The target is a DRBM domain-containing protein from Tulasnella sp. JGI-2019a, and the sequence used may represent just one domain of it. The binding site lies mainly on its β-strands, with a few neighbouring helix and loop residues. The binder is an antibody Fv, numbered sequentially along each chain. All structures and binding outcomes here come from computation rather than experiment.

Target sequence: MPQADGFIQLIIPLTLLVTQPRWFTQVHNFAKRRWIDIHVVNVPEGPRHAEVWTSTIIIRDVRTDALVQCAGSMHSATGATKRSAQDAASYLALVALGVTQ

Starting design: VH: EVQLVESGGGLVQPGGSLRLSCAASGFTISSYGMHWVRQAPGKGLEWVAATWTGPGYITYADSVKGRFTISADTSKNTAYLQMNSLRAEDTAVYYCARSTPRILHALDYWGQGTLVTVSS VL: DIQMTQSPSSLSASVGDRVTITCRASQSINNNLAWYQQKPGKAPKLLIYSASSLQSGVPSRFSGSRSGTDFTLTISSLQPEDFATYYCQQAYKGTTFGQGTKVEIK

In silico complex, binder last:
């Protein structure tokens, strides 16, 4: 766990200068708070010098009745890197959860 | 060339057990979802079970929970279906199939199936 | 569980006809819908994935579309080799097949 007070002060100014936090970080934070239970699968395909990544966020369970239809759902997206695929799949999961548009 | 070959089907009495195998070639099963789908004579397709061996994610149809166990051995590139407490309604051709997230978990390659007959 | 209600259960058509098969999901499944063709004694073959994407090697007379929770497989001009049974499949939450549609020669 990072040094919370000092780390927060350093991060807040930089975060205000970027457009928004990464989508996977937000999904991860929801899982850490036990608001959702997730499973993440990342799969590369194609030749090693031109791999395409697909990430799947499985929402295994949700902690609120309003989102019970999301339990068990799969959200997949592709990207040139594992990170970009995860962020795109996380965005789809957050849309399904009603957290973002 | 992607290929899936099922084996282990046969005639078994009610209450008996069988183990089906799905030998995969042309791809590494650890990177894919491996599925069992069955079809009773003259009937439609019924999904049975799936495993993603990399993350260890396993799911079952309600009709087989507690009786069937899906597994995989990545060193042999083979998926398995252990079927216990078999019933007459389990009689079907059992297909092995694979999925990948890129096609939103559609089943792009199938084996030719192995027949399981549960009869007295 | 998500139910997939496929219709019609069977139809008769002539070579050259436009054929439409529908599948309705009991809840939203986004585009996580695939279509399969199965001929007697054979394994199913993937035709359409992601509701509307044509699988490699499948003729362009096959197409898929979505309107909400209603999905349609269309064969624009039926050929002799298209007489088969067709299944839809959702993969949004678990995996569920429709009951199938048998396409027969009129």
């Amino acid at each position: 766990m990072p040094q919370a007070d000092g780390f927060i002060q350093l991060i807040i100014p930089l975060t205000l200068l970027v457009t928004q936090p990464r989508w996977f970080t937000q999904v991860h934070n929801f899982a850490k708070r036990r608001w959702i239970d997730i499973h993440v699968v990342n799969v590369p395909e194609g030749p090693r010098h031109a791999e395409v990544w697909t990430s799947t966020i499985i929402i295994r369970d949700v902690r609120t009745d309003a989102l019970v239809q999301c339990a068990g759902s799969m959200h997949s997206a592709t990207g040139a890197t594992k990170r970009s695929a995860q962020d795109a799949a996380s965005y789809l999961a957050l849309v399904a959860l009603g957290v973002t548009q | 060339e992607v290929q899936l070959v099922e084996s282990g089907g046969g005639l078994v009495q009610p209450g008996g057990s069988l183990r089906l195998s799905c030998a995969a070639s042309g791809f590494t099963i650890s990177s894919y979802g491996m599925h069992w789908v069955r079809q009773a004579p003259g009937k439609g397709l019924e999904w049975v079970a799936a495993t993603w061996t990399g993350p260890g994610y396993i799911t079952y149809a309600d009709s087989v929970k507690g009786r069937f166990t899906i597994s995989a051995d990545t060193s042999k590139n083979t998926a398995y279906l252990q079927m216990n407490s078999l019933r007459a309604e389990d009689t079907a051709v059992y297909y092995c199939a694979r999925s990948t997230p890129r096609i939103l978990h559609a089943l792009d390659y199938w084996g030719q199936g192995t027949l399981v007959t549960v009869s007295s | 569980d998500i139910q997939m209600t496929q219709s019609p259960s069977s139809l008769s058509a002539s070579v050259g006809d436009r054929v439409t098969i529908t599948c309705r999901a009991s809840q939203s499944i986004n585009n996580n819908l695939a279509w399969y063709q199965q001929k007697p004694g054979k394994a199913p073959k993937l035709l359409i994935y992601s509701a509307s994407s044509l699988q490699s090697g499948v003729p362009s007379r096959f197409s898929g579309s979505r309107s909400g929770t209603d999905f349609t497989l269309t064969i624009s001009s039926l050929q002799p080799e298209d007489f088969a049974t067709y299944y839809c499949q959702q993969a949004y939450k678990g995996t569920t097949f429709g009951q199938g549609t048998k396409v027969e020669i009129k």

In the starting model, heavy-chain CDR-H2 lies against target His39, Val41, Thr56 and Ile58, while CDR-H3 meets target Val43, Glu45, Thr54, Met74 and Ser76. Light-chain CDR-L3 runs along target Ala71 to His75.

## Trial 1: heavy-chain Leu104

If heavy-chain Leu104 is swapped to Ile, the target is predicted to find the binder a looser partner. This CDR-H3 leucine only grazes target Ser76, and the variant cannot be placed reliably. Isoleucine branches closer to the backbone and may disturb the loop's shape. The starting design stays.

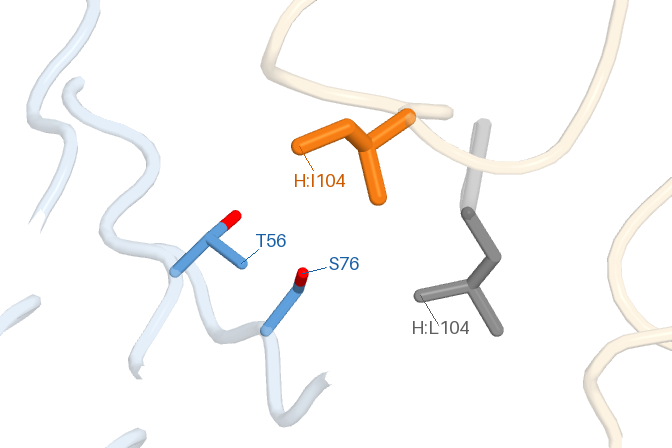
Heavy-chain Leu104 to Ile, overlaid on the earlier pose near target Thr56 and Ser76, with the old side chain gray, the new one orange and target residues blue. Each close-up shows one of several predicted models, with close polar atoms joined by dashes; a bond that most other predictions lack is treated as absent in the text.

## Trial 2: heavy-chain Tyr57

Following the swap of heavy-chain Tyr57 to Arg, predicted binding is reduced. The CDR-H2 tyrosine rests against target His39 and Ile58, whereas the arginine variant finds no convincing position. A flexible, charged side chain is probably a poor substitute for a broad ring here, and tyrosine is kept.

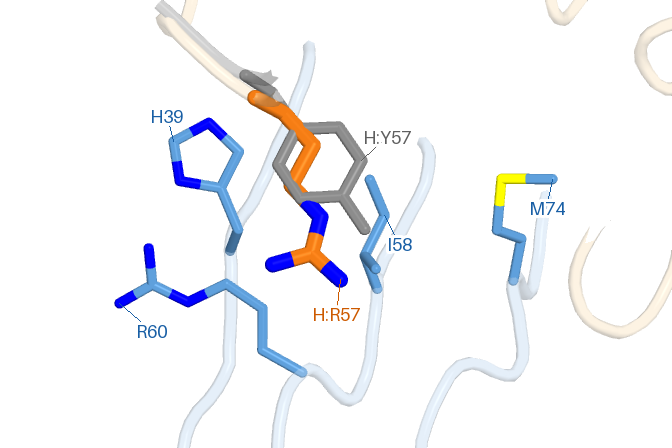
Heavy-chain Tyr57 to Arg, with target His39, Ile58, Arg60 and Met74.

## Trial 3: heavy-chain Ser31

The heavy-chain Ser31 to Asn variant is predicted to bind about as well as the best design so far. Either small polar residue in CDR-H1 merely brushes target Val43. Heavy-chain His105 gains a hydrogen bond to target Thr56 without evident benefit, and the swap is not adopted.

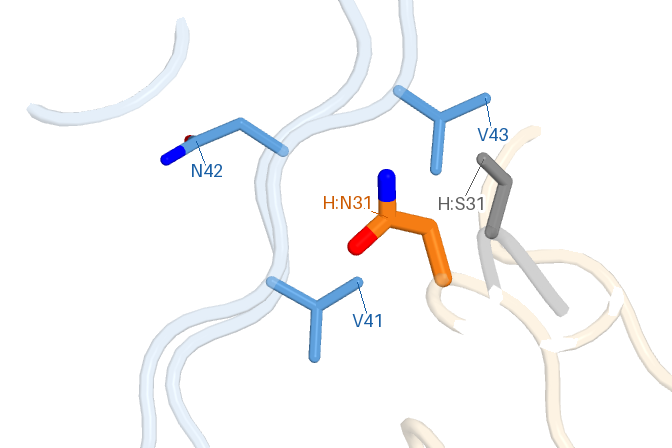
Heavy-chain Ser31 to Asn near target Val41, Asn42 and Val43, with the old binder overlaid on the new pose.

## Trial 4: heavy-chain Thr53

With heavy-chain Thr53 changed to Gly, the modelled interface is likely on a par with that of the best design so far. Neither residue makes a lasting target contact from CDR-H2. Nearby heavy-chain Pro55 loses its packing against target His39 and Val41, which suggests that this packing is dispensable. Threonine stays.

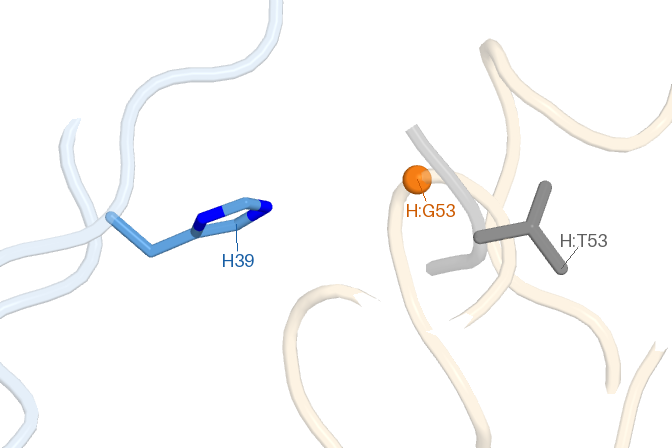
Heavy-chain Thr53 to Gly near target His39, with the old binder overlaid on the new pose.

## Trial 5: heavy-chain Pro101

Relative to the best design so far, heavy-chain Pro101 to His makes a poorer predicted binder. The CDR-H3 proline nestles against target Val43 and Thr54; with histidine, the binding geometry becomes uncertain. The larger, polar ring may fit badly, and the loop loses proline's backbone restraint. The swap is dropped.

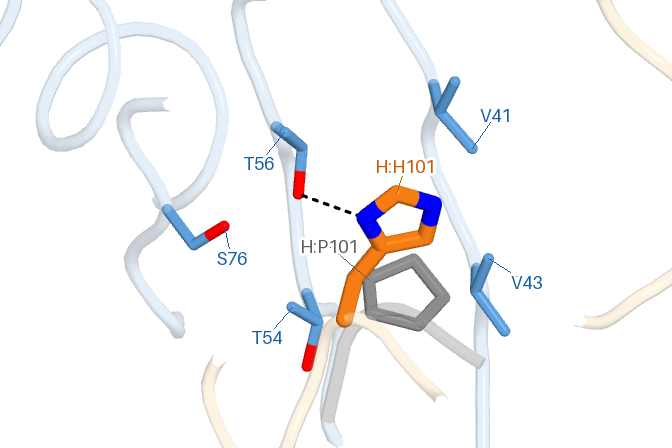
Heavy-chain Pro101 to His, with target Val41, Val43, Thr54, Thr56 and Ser76.

## Trial 6: heavy-chain Tyr57

If heavy-chain Tyr57 is replaced by Leu, the binder is expected to be a much looser partner. The ring that lay against target His39 and Ile58 is gone, and no dependable pose emerges. Hydrophobicity alone seems insufficient, since leucine offers that but lacks tyrosine's reach and flat face. Tyrosine remains.

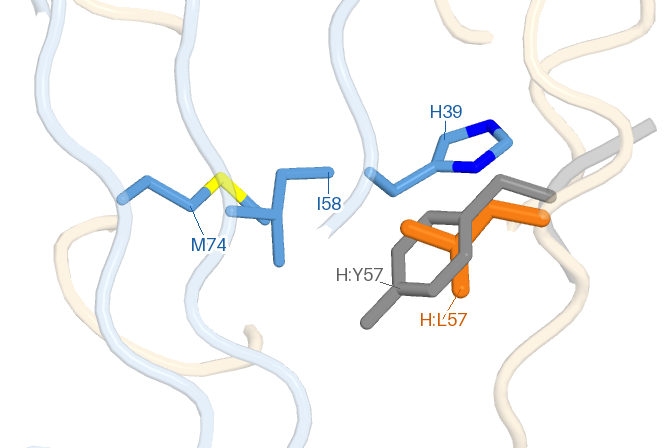
Heavy-chain Tyr57 to Leu, overlaid on the earlier pose near target His39, Ile58 and Met74.

## Trial 7: heavy-chain Pro55

Following the swap of heavy-chain Pro55 to Ala, predicted binding is enhanced. Proline packed against target His39 and Val41. Alanine keeps the Val41 contact and forms a hydrogen bond to His39 through its own backbone. Removing the proline ring frees an amide NH and relaxes the CDR-H2 backbone, either of which could permit that bond. Although heavy-chain Pro101 loses touch with target Val43, this becomes the best design so far.

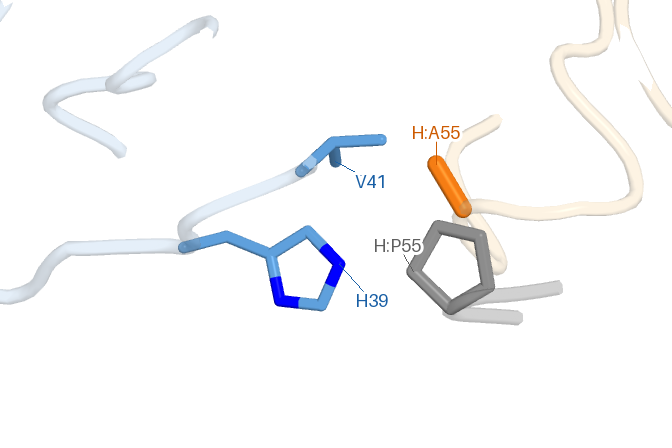
Heavy-chain Pro55 to Ala, with target His39 and Val41.

## Trial 8: heavy-chain Tyr57 and His105

The variant combining heavy-chain Tyr57 to Leu with heavy-chain His105 to Ile is predicted to be far less able to bind. Tyrosine had covered target Ile58, while the CDR-H3 histidine lay against target Met74 and hydrogen-bonded to target Ser76, a bond that isoleucine's side chain cannot make. The variant has no trustworthy pose. Leu57 alone was already very costly in trial 6, so the share due to Ile105 is unknown. Neither swap is kept.

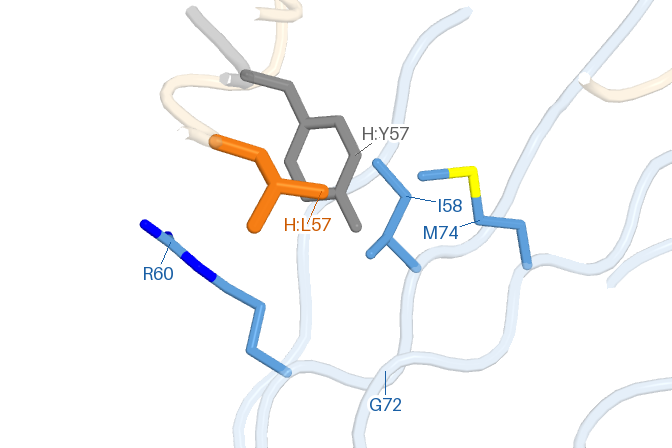
Heavy-chain Tyr57 to Leu, with target Ile58, Arg60, Gly72 and Met74.

## Trial 9: heavy-chain Thr100

With heavy-chain Thr100 changed to Asn, the modelled interface is likely worse than that of the best design so far. Threonine hydrogen-bonds from CDR-H3 to target Glu45, which asparagine scarcely touches, perhaps because its donor group sits differently. Packing also shifts: heavy-chain Trp52, Ala55 and Pro101 lose target Thr56, Val41 and Thr54, respectively. New contacts with target His39, Val52 and Arg60 apparently fail to compensate, and threonine stays.

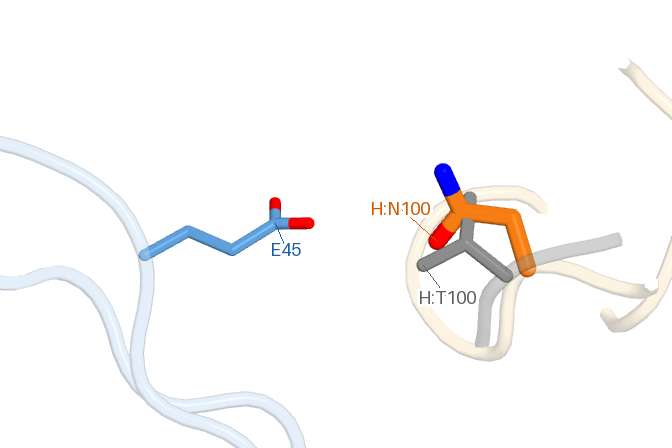
Heavy-chain Thr100 to Asn, with target Glu45.

## Trial 10: heavy-chain Leu104

Relative to the best design so far, which now carries heavy-chain Ala55, heavy-chain Leu104 to Ile makes a much poorer predicted binder. Here leucine packs against target Ser76, while isoleucine only skims it. Heavy-chain Tyr57 gains contact with target Arg60, but the result echoes trial 1: side-chain shape seems to matter even at identical size. Leucine is retained.

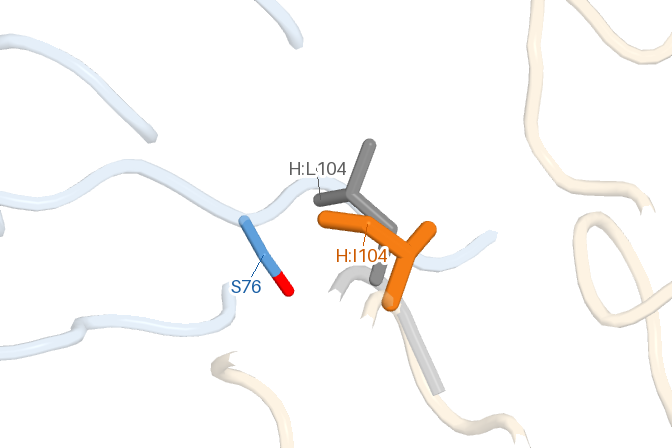
Heavy-chain Leu104 to Ile, with target Ser76.

## Trial 11: light-chain Thr95

If light-chain Thr95 is swapped to Ser, the target is predicted to find the binder a tighter partner. Neither residue has a steady target contact, so the contacts do not explain the gain. Losing a methyl group might let CDR-L3 settle more comfortably. Ser95 joins heavy-chain Ala55 in the best design so far.

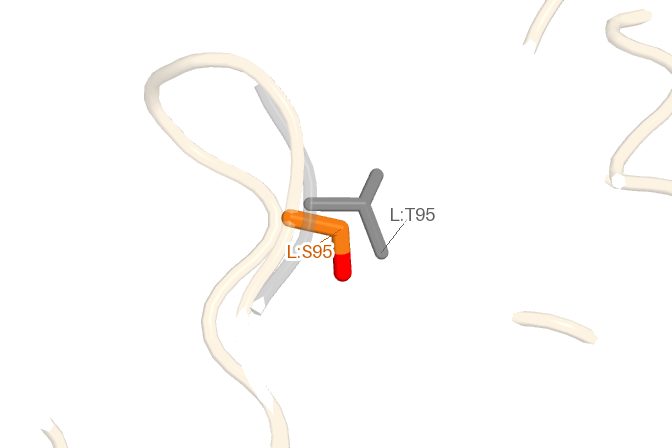
Light-chain Thr95 to Ser, with no target residue close enough to be drawn.

## Trial 12: heavy-chain Ser31

Following the swap of heavy-chain Ser31 to Asn in this updated design, predicted binding is essentially unaltered. Neither residue now makes a persistent target contact. As in trial 3, this peripheral position appears indifferent to the exchange, and serine stays.

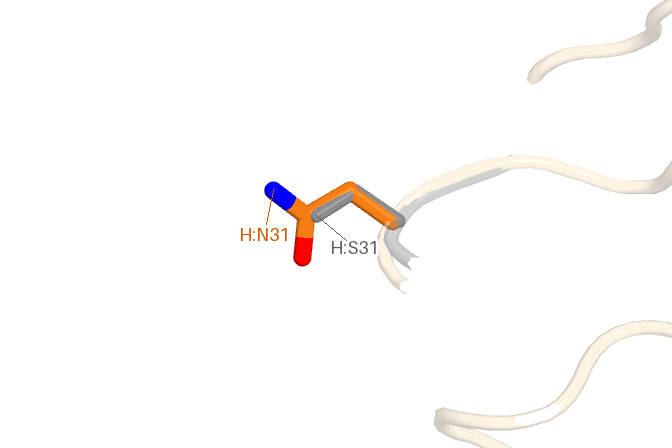
Heavy-chain Ser31 to Asn, with no target residue within drawing range.

## Trial 13: heavy-chain Ile103

The heavy-chain Ile103 to Leu variant is expected to be about as able to bind as the best design so far. Neither isomer engages the target steadily from this CDR-H3 position, which may explain the tolerance. Heavy-chain Trp52 picks up target Ile58, and heavy-chain Tyr57 hydrogen-bonds to the backbone of target Gly72, with no net predicted gain. The swap is not carried forward.

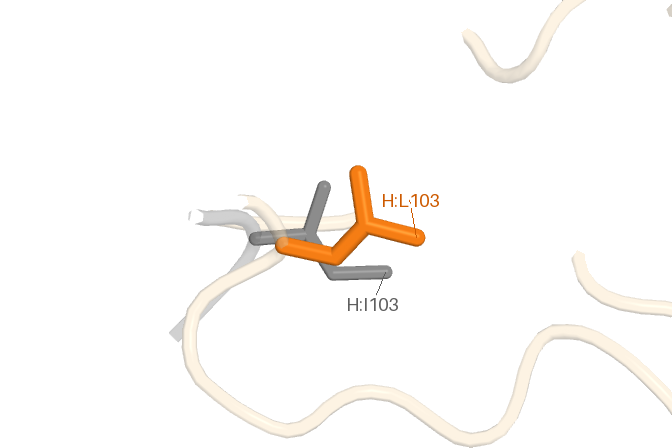
Heavy-chain Ile103 to Leu, with no target residue near enough to show.

## Trial 14: heavy-chain Tyr57

With heavy-chain Tyr57 changed to Val, the modelled interface is likely worse than that of the best design so far. Tyrosine now spans target Ile58 and Met74, whereas the short valine barely reaches Ile58. Together with the arginine and leucine results, this suggests a need for the aromatic ring's breadth. Tyrosine is kept.

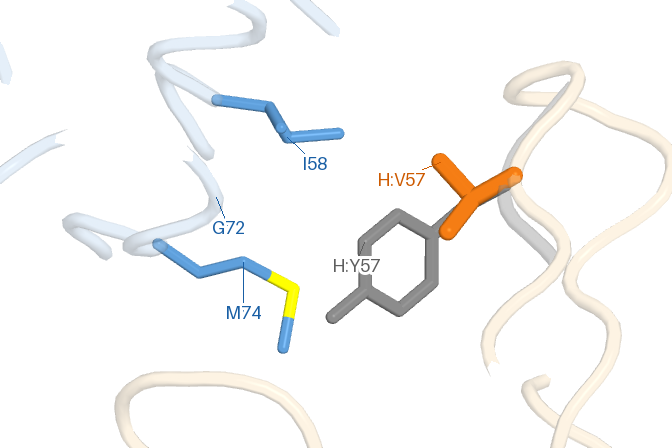
Heavy-chain Tyr57 to Val, with target Ile58, Gly72 and Met74.

## Trial 15: light-chain Asn30

Relative to the best design so far, light-chain Asn30 to Ile makes a far poorer predicted binder. The CDR-L1 asparagine lightly touches target His75, and isoleucine makes no steady contact. So faint a contact hardly explains the loss; a branched, nonpolar residue may instead upset the loop's conformation. Asparagine remains.

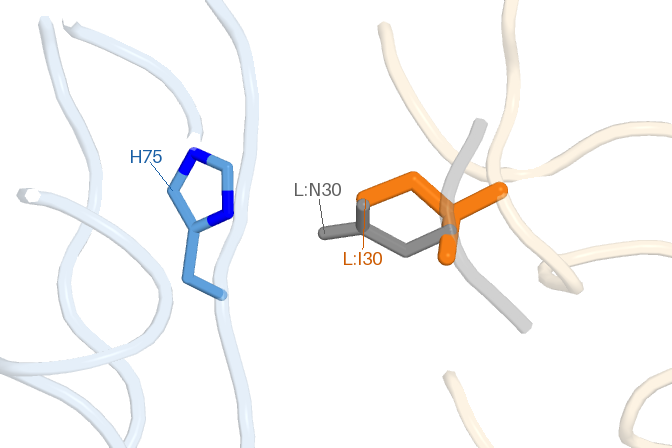
Light-chain Asn30 to Ile, with target His75.

## Trial 16: heavy-chain Pro101

If heavy-chain Pro101 is replaced by Val, the binder is expected to be a much looser partner. Proline sits against target Thr54, and the valine variant cannot be positioned with confidence. Valine is close to proline in size, so bulk alone is unlikely to account for both this result and the histidine one. The ring's restraint on CDR-H3 is the more plausible requirement, and proline stays.

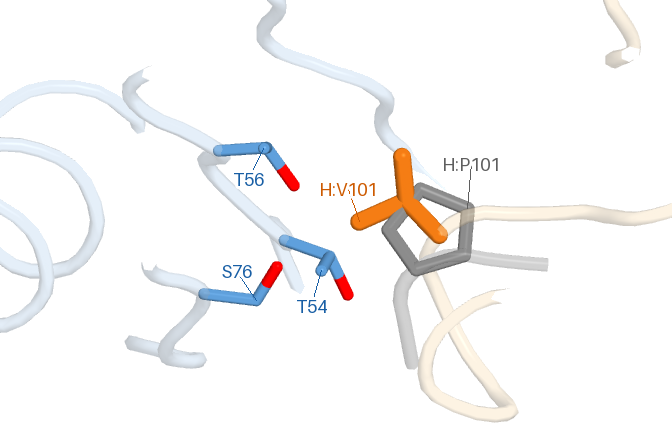
Heavy-chain Pro101 to Val, with target Thr54, Thr56 and Ser76.

## Trial 17: heavy-chain Thr53 and light-chain Ile29

Following the paired swaps of heavy-chain Thr53 to Asp and light-chain Ile29 to Val, predicted binding is enhanced. Threonine had no steady target contact, but aspartate hydrogen-bonds to target His39 and packs against target Val41. A carboxylate is a natural partner for a histidine NH. Light-chain position 29, in CDR-L1, has no lasting target contact in either form.

CDR-H2 also rearranges its contacts. Heavy-chain Ala55 gives up its bond to target His39, Trp52 trades target Val41 and Thr56 for Met74, and Tyr57 gains target Arg60. Aspartate offers the more visible explanation, but neither swap is tested alone, so the credit belongs to the pair. Both are kept.

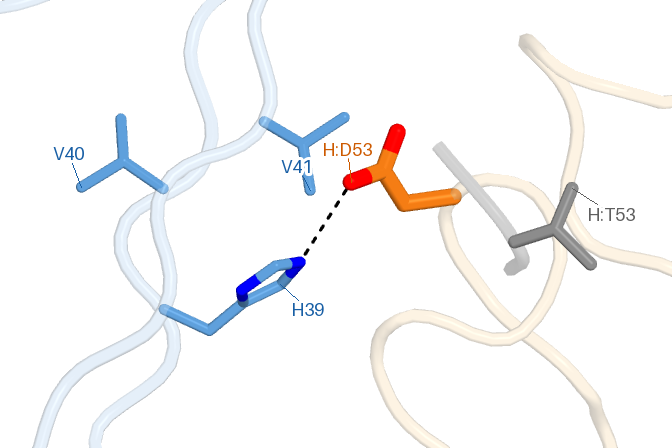
Heavy-chain Thr53 to Asp near target His39, Val40 and Val41, with the old binder overlaid on the new pose.

## The final design

The best design overall carries heavy-chain Thr53 to Asp and Pro55 to Ala, with light-chain Ile29 to Val and Thr95 to Ser. It is predicted to bind far better than the starting design, though its modelled interface is only moderately certain.

Final sequence: VH: EVQLVESGGGLVQPGGSLRLSCAASGFTISSYGMHWVRQAPGKGLEWVAATWDGAGYITYADSVKGRFTISADTSKNTAYLQMNSLRAEDTAVYYCARSTPRILHALDYWGQGTLVTVSS VL: DIQMTQSPSSLSASVGDRVTITCRASQSVNNNLAWYQQKPGKAPKLLIYSASSLQSGVPSRFSGSRSGTDFTLTISSLQPEDFATYYCQQAYKGSTFGQGTKVEIK

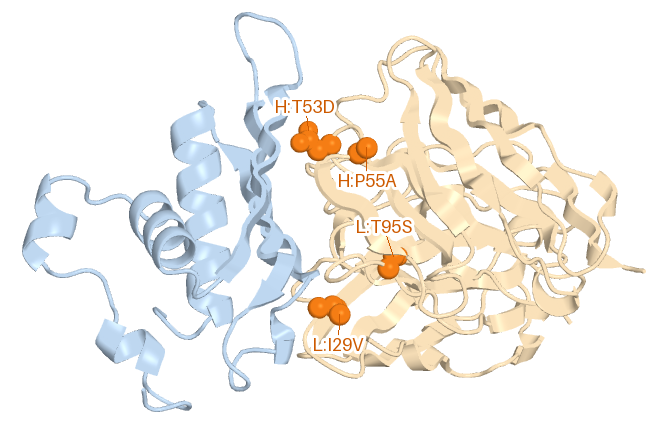
The whole final complex, with the target pale blue, the binder pale orange and side chains that differ from the start as orange spheres.

## What this target wants

The predictions favor a hydrogen-bonding partner for target His39, a feature of two improvements, supplied first by the heavy-chain Ala55 backbone and then by Asp53. They also favor broad aromatic cover of target Ile58 by heavy-chain Tyr57, and the rigid heavy-chain Pro101 against target Val43 and Thr54. Small light-chain Ser95 appears to help indirectly.

The rest of the modelled interface rests on residues never varied alone. Heavy-chain Arg102 provides a positive charge for target Glu45, Trp52 and His105 lay rings against target Met74, and His105 bonds to target Ser76. Light-chain Tyr92 packs against target Ser73 and His75 and pairs backbone to backbone with Met74, while Lys93 lies along target Ala71 and Gly72, bonding to the Ala71 backbone.

In the heavy chain, the predictions argue against Arg, Leu or Val at 57, Asn at 100, His or Val at 101, and Ile at 104; in the light chain, against Ile at 30. Conservative swaps at heavy-chain 31 and 103 look neutral, but light-chain 30 warns that a residue with little target contact is not necessarily free to change.